# Designing a minibinder against a DUF4829 domain-containing protein

The target is a DUF4829 domain-containing protein from Bacillales.

Target sequence: MSFINGLMVTEPKQAVELWILGVNNRSGGVQYAMLSPELRKQSRSKFEETRWITGQSSPSVSNFRFTKVEKLSESKMRYTINYDLWASYGDFGGGEKSIIVEKNLEPFKEYWFISSITTEYNPWEAFTPAETVKN

Starting binder: MIRVDMSNMDKDELIILLEIVKELFKLEYEKSGGGNSQYVQDAARKIEEVIDSDDASDDELRKLVEEFAEAINTILFFEALRRRR

The predicted pose of the binder on its target:
Amino acid sequence: MSFINGLMVTEPKQAVELWILGVNNRSGGVQYAMLSPELRKQSRSKFEETRWITGQSSPSVSNFRFTKVEKLSESKMRYTINYDLWASYGDFGGGEKSIIVEKNLEPFKEYWFISSITTEYNPWEAFTPAETVKN
Amino acid sequence: MIRVDMSNMDKDELIILLEIVKELFKLEYEKSGGGNSQYVQDAARKIEEVIDSDDASDDELRKLVEEFAEAINTILFFEALRRRR
């Protein structure tokens, strides 16, 4: 299933923003499309287990905010994002994810993909297939 | 901006890519508040008709992917403009 490389994003932050859009709408396909080939391979079976619908309806992740941007190299960025765990019947706190994006270095075909998503554990969160949960 | 590279895709792969770009388009359209809603709705309907028919040629599928990618990029361009204010 290598065709997913067919969808390419030209700005590093945009790869994260589109991934967030996928998360917010429980769309595994949109999330998967933003991942590196390696991360797609590693997470594919988990996406299939969810039938490509991720997360949970309540509490849901919401209000994503970029709180830190780090340039690790010319081809590698780290984005730290914070968010709320929302439900109409209570406050479930929030969370933080650290997302690394990397650039394909092919000349005149530069695009960015997510190579790592590391998330702090929260008992109320339904994590997505590509995340590594850190206790 | 997104780009698509369909040069090595078979029909099954094109169908999957088309579903992904359709979903991305709907999500970006809803996030943007519906901009040029009739144009966008017409594009989404075209994809649904093709997928349901099972008769689409590879060229028809490639055209639709390109149309949706272009529509997505239009939405993303206006989102980028709003951030600069």

All structures and binding effects here are computed predictions, not measurements.

## 1. M1S

The M1S swap is thought to leave the binder about as able to bind, so the parent sequence stays. Either residue hydrogen-bonds through its backbone to target Thr10 and Gln14. Serine trades methionine's packing against target Thr10 for another hydrogen bond, suggesting that the backbone matters most here.

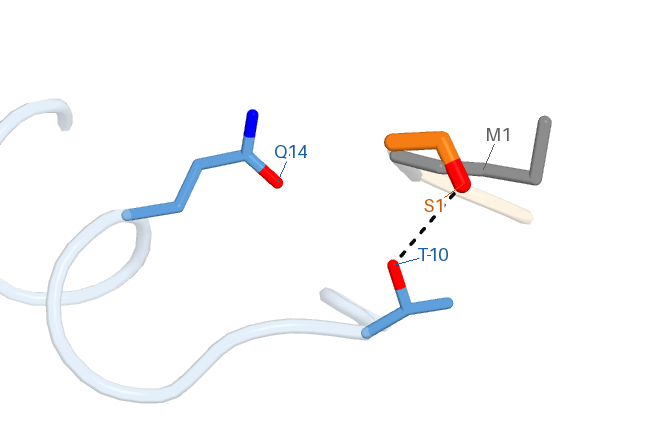
M1S, with the old side chain gray, the new one orange, and target Thr10 and Gln14 blue. Only one of the repeated predictions is pictured each time, with dashes for its possible hydrogen bonds; a bond that most other predictions lack is treated as absent in the text.

## 2. E13D

Taken on its own, E13D appears to favor binding in the model and is carried forward. In the binder's first helix, Glu13 rests against target Phe3, whereas Asp13 hydrogen-bonds to target Ser2. The charge is unchanged, so the shorter side chain may simply fit better.

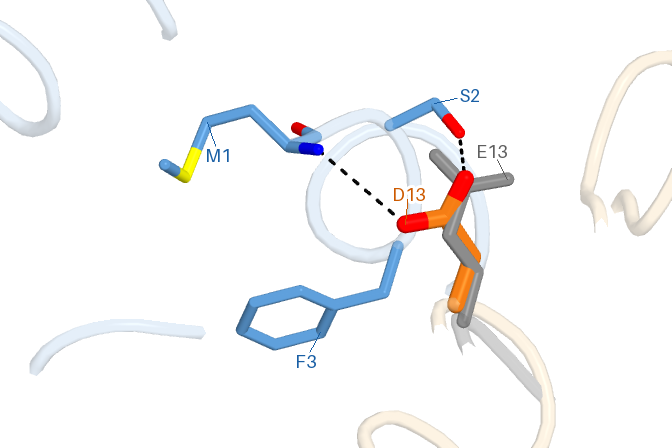
E13D beside target Met1, Ser2 and Phe3.

## 3. I20L

When I20L is modeled, the complex is stabilized, and the swap is kept. Binder Ile20, in the first helix, lies against target Phe3; leucine reaches target Leu7, Val30 and Ala33. Moving the branch point away from the backbone probably fits the same hydrophobic volume better to this nonpolar patch.

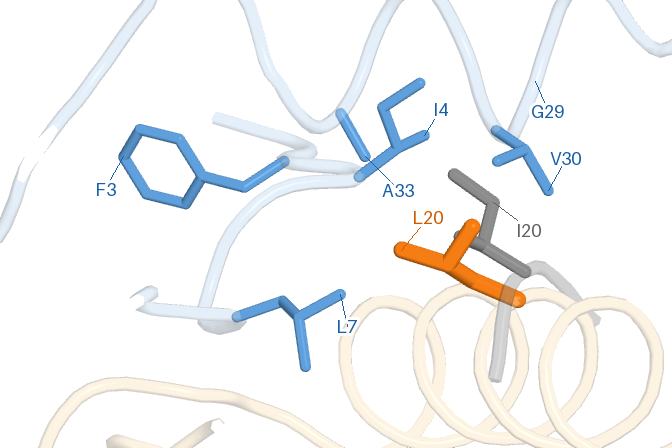
I20L among target Phe3, Leu7, Val30 and Ala33.

## 4. L20F/L24A/L76V

The binder with L20F/L24A/L76V is expected to bind far less avidly than the parent sequence and is dropped. Before the swaps, binder Leu20 fills the nonpolar patch, Leu24 skims nearby hydrophobic residues, and Leu76 grazes target Gln14. The candidate has no reliable docking arrangement, and this result alone cannot apportion the loss.

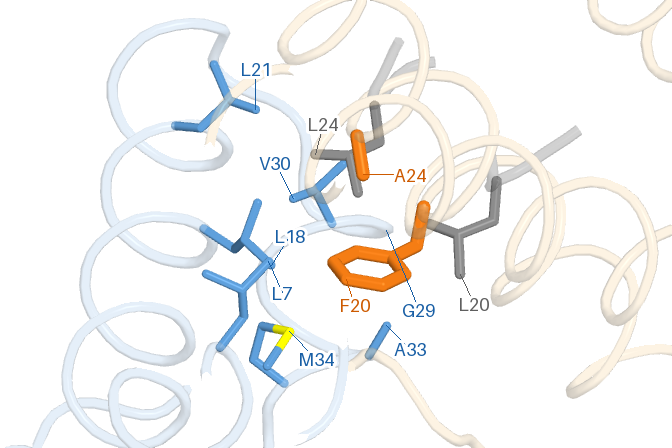
L20F and L24A with target Leu7, Leu18, Leu21, Val30 and Ala33.

## 5. I16G/E23D/L24I

Swapping in I16G/E23D/L24I is predicted to make a stronger binder, and all three swaps enter the parent sequence. Binder Ile24 settles against target Val30, which leucine only brushed. Binder Gly16 gives up most of isoleucine's contact with target Phe3, while binder Leu17 now meets that ring. Binder Asp23 loses glutamate's hydrogen bond to target Ser27 and most contact with target Val30. Repacking may outweigh these losses, but no single swap can take the credit.

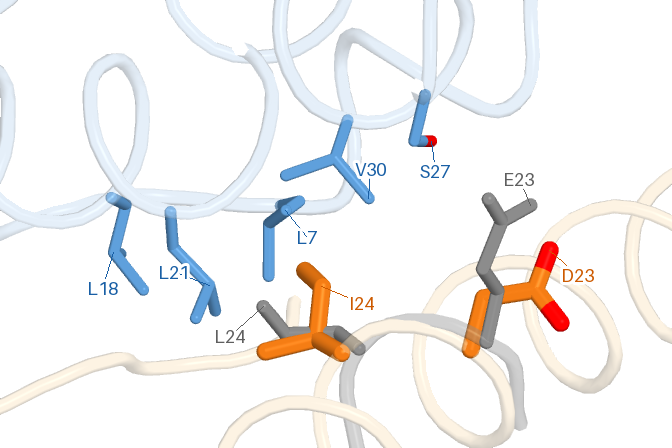
L24I and E23D with target Leu7, Leu18, Leu21, Ser27 and Val30.

## 6. R3F/D23L/L27N

With R3F/D23L/L27N, predicted affinity falls sharply, and the parent sequence stands. In the parent, binder Arg3 pairs its backbone with target Met8, binder Asp23 grazes target Val30, and binder Leu27 leans on target Leu21 and Asn25. The candidate cannot be placed with confidence, so contacts do not reveal which change in polarity matters.

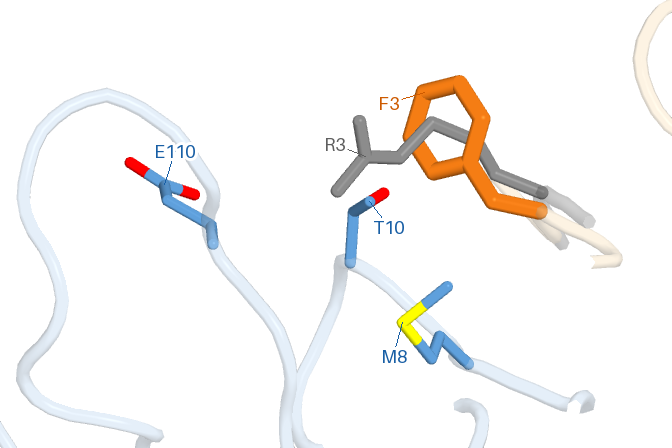
R3F beside target Met8, Thr10 and Glu110.

## 7. L27V

The L27V candidate is predicted to be far less able to bind and is set aside. Valine still meets target Leu21 and Asn25, but binder Asp13 and Ile24 lose their packing against target Phe3 and Val30, respectively. A short, beta-branched side chain may alter how the whole helix sits.

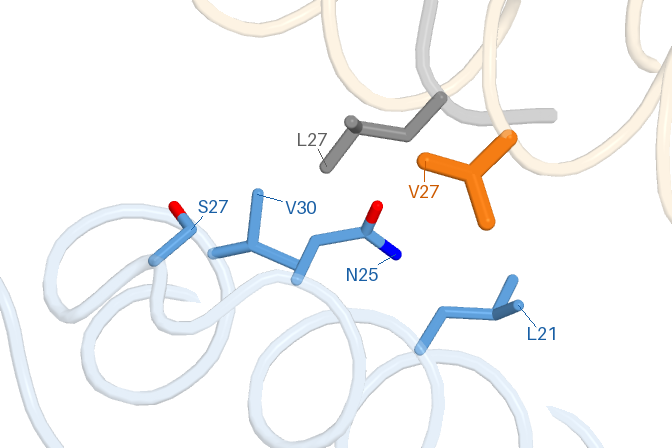
L27V with target Leu21, Asn25, Ser27 and Val30.

## 8. D13V

By itself, D13V appears to disfavor modeled binding strongly and is not kept. Binder Asp13 hydrogen-bonds to target Ser2 and touches target Phe3; with valine, no dependable complex emerges. A nonpolar group branching close to the backbone may suit this helical position poorly.

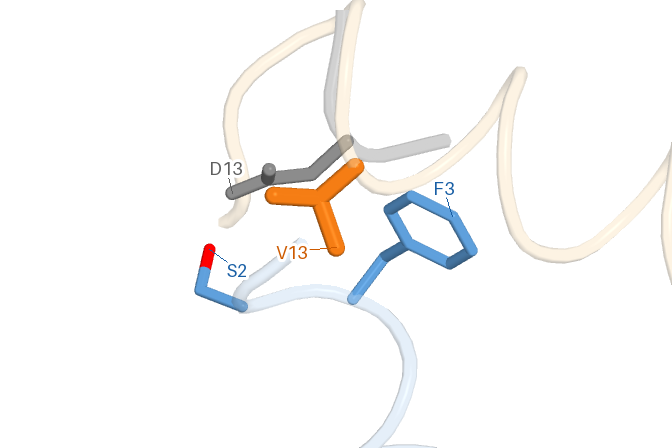
D13V laid onto the parent's pose, beside target Ser2 and Phe3.

## 9. V21M

Modeling V21M destabilizes the complex, so valine stays. Binder Val21 only brushes target Leu7, and methionine finds no lasting target contact. Packing also disappears between binder Asp13 and target Phe3, and between binder Leu20 and target Leu7. The longer chain may disturb its neighbors.

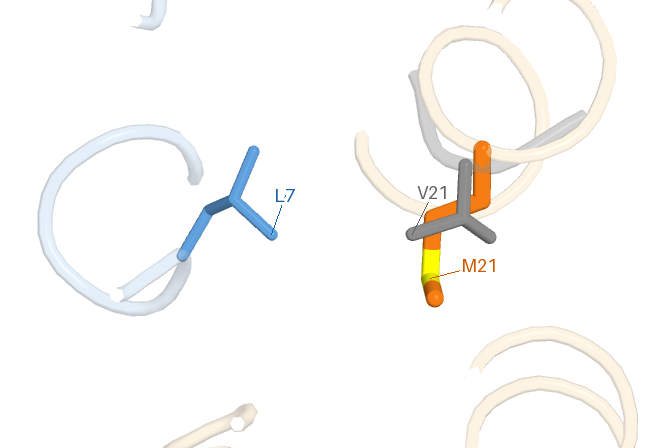
V21M near target Leu7.

## 10. L20F

The binder with L20F is expected to bind far less avidly than the parent sequence and is discarded. Binder Leu20 nestles among target Phe3, Leu7 and Ala33, whereas phenylalanine yields no trustworthy placement. The rigid ring is probably too large, and it could alone account for the loss in candidate 4.

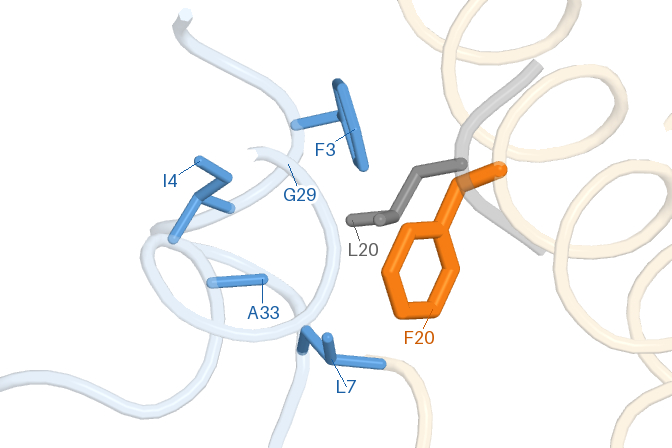
L20F among target Phe3, Ile4, Leu7, Gly29 and Ala33.

## 11. I24T

Swapping in I24T is predicted to leave a much weaker binder, so isoleucine remains. Binder Ile24 sits against target Val30, but the threonine candidate docks only uncertainly. Threonine keeps the beta branch while shrinking and adding a hydroxyl, suggesting that this site needs nonpolar bulk.

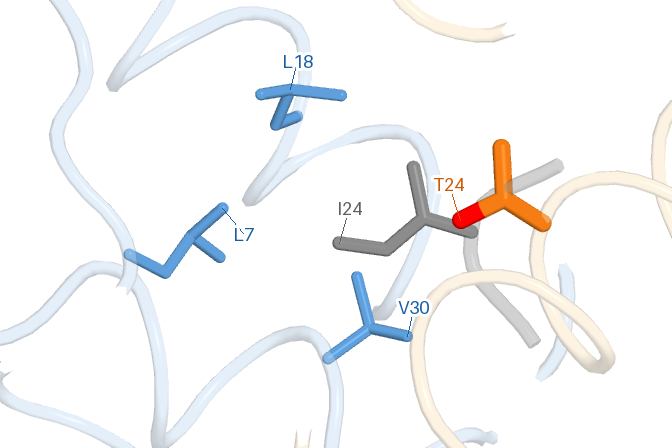
I24T laid onto the parent's pose, with target Leu7, Leu18 and Val30.

## 12. D13G

With D13G, computed affinity roughly matches that of the parent sequence, which is retained. Glycine loses the hydrogen bond to target Ser2 and scarcely reaches target Phe3. That bond therefore seems dispensable; avoiding glutamate's length or valine's branching may matter more.

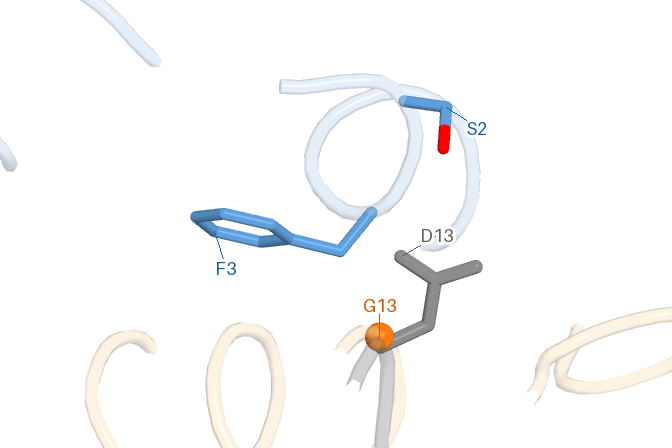
D13G beside target Ser2 and Phe3.

## 13. L27A

The L27A candidate is predicted to be less able to bind and is dropped. Alanine keeps contact with target Leu21 but loses target Asn25. Elsewhere, binder Leu20 gains target Val30, and binder Arg83 approaches the like-charged target Lys13. Leucine's reach seems useful, and alanine may cost less than valine because it suits a helix better.

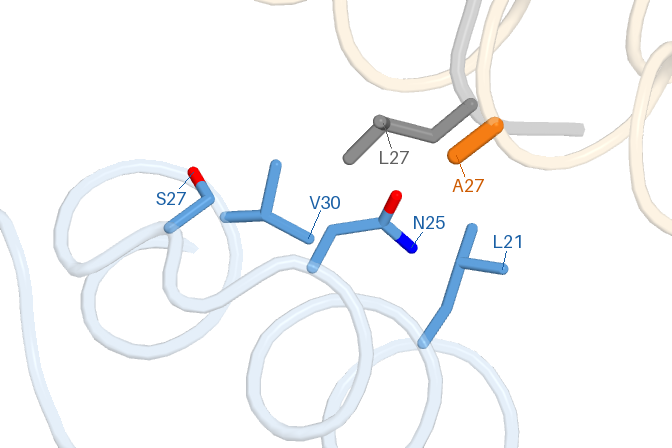
L27A with target Leu21, Asn25, Ser27 and Val30.

## 14. R3Y

Taken alone, R3Y appears to disfavor binding in the model, so arginine stays. Tyrosine preserves the binder strand's backbone hydrogen bond and packing with target Met8 but loses target Thr10. Binder Asp13 also slips off target Phe3. A flexible arginine may follow the target strand better than a ring can.

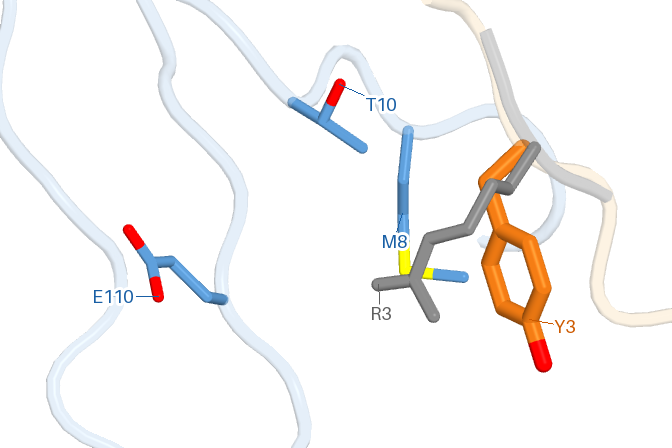
R3Y beside target Met8, Thr10 and Glu110.

## 15. L17Y

When L17Y is modeled, the complex is greatly destabilized, and the swap is rejected. Binder Leu17 contacts target Phe3, whereas tyrosine meets target Leu7. Binder Ile2 gains target Leu18, and binder Leu20 replaces binder Ile24 against target Val30. The bulky ring seems to force a poorer arrangement despite the new contacts.

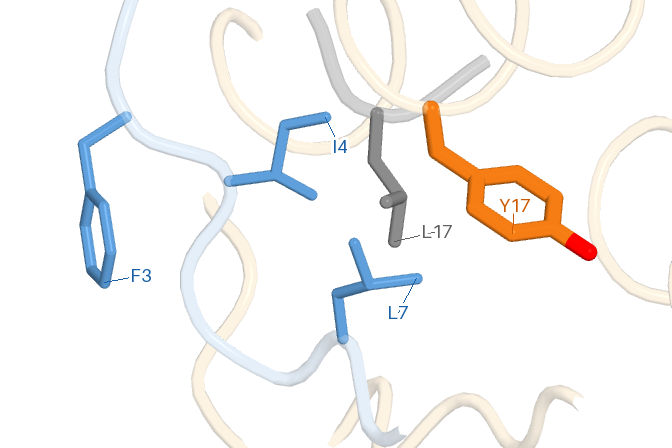
L17Y with target Phe3, Ile4 and Leu7.

## 16. E30R

The binder with E30R is expected to bind more avidly than the parent sequence and replaces it. Binder Glu30 has no persistent target contact, and arginine only grazes target Asn25. Contacts do not explain the gain, though the charge reversal might act at longer range or within the binder.

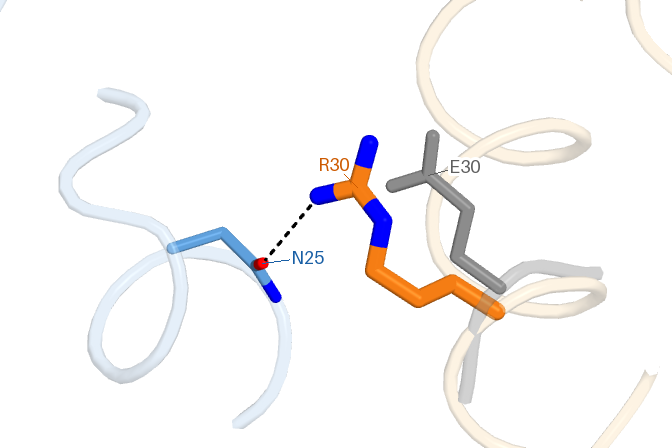
E30R near target Asn25.

## What the predictions favor

The best design carries E13D/I16G/I20L/E23D/L24I/E30R. It has a confidently modeled interface and is predicted to bind far better than the starting binder.

Final sequence: MIRVDMSNMDKDDLIGLLELVKDIFKLEYRKSGGGNSQYVQDAARKIEEVIDSDDASDDELRKLVEEFAEAINTILFFEALRRRR

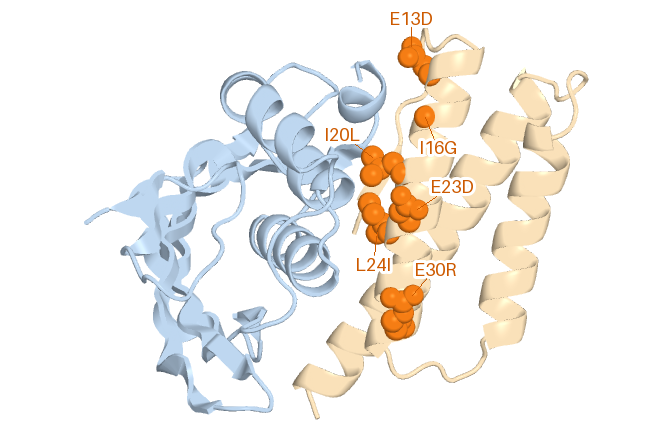
The final complex, with the target pale blue, the binder pale orange, and side chains that differ from the start as orange spheres.

The predictions favor an opening segment in which binder Met1, Arg3 and Asp5 make backbone hydrogen bonds to target Thr10, Met8 and Gly6, respectively. Binder position 1 tolerates serine, while position 3 prefers arginine to tyrosine. Salt bridges join binder Asp5 to target Lys109 and binder Arg83 to target Glu17, though no swap tests them.

Along the binder's first helix, the models favor medium-sized aliphatic side chains. Binder Leu17 covers target Phe3; binder Leu20 fits among target Phe3, Leu7 and Ala33; binder Ile24 meets target Val30; and binder Leu27 spans target Leu21 and Asn25. Around this core, the binder does best with aspartate or glycine at 13, valine at 21 and arginine at 30.

The binder changes that the predictions advise against are aromatic rings at 3, 17 or 20, valine at 13, methionine at 21, polar threonine at 24, and shorter side chains at 27.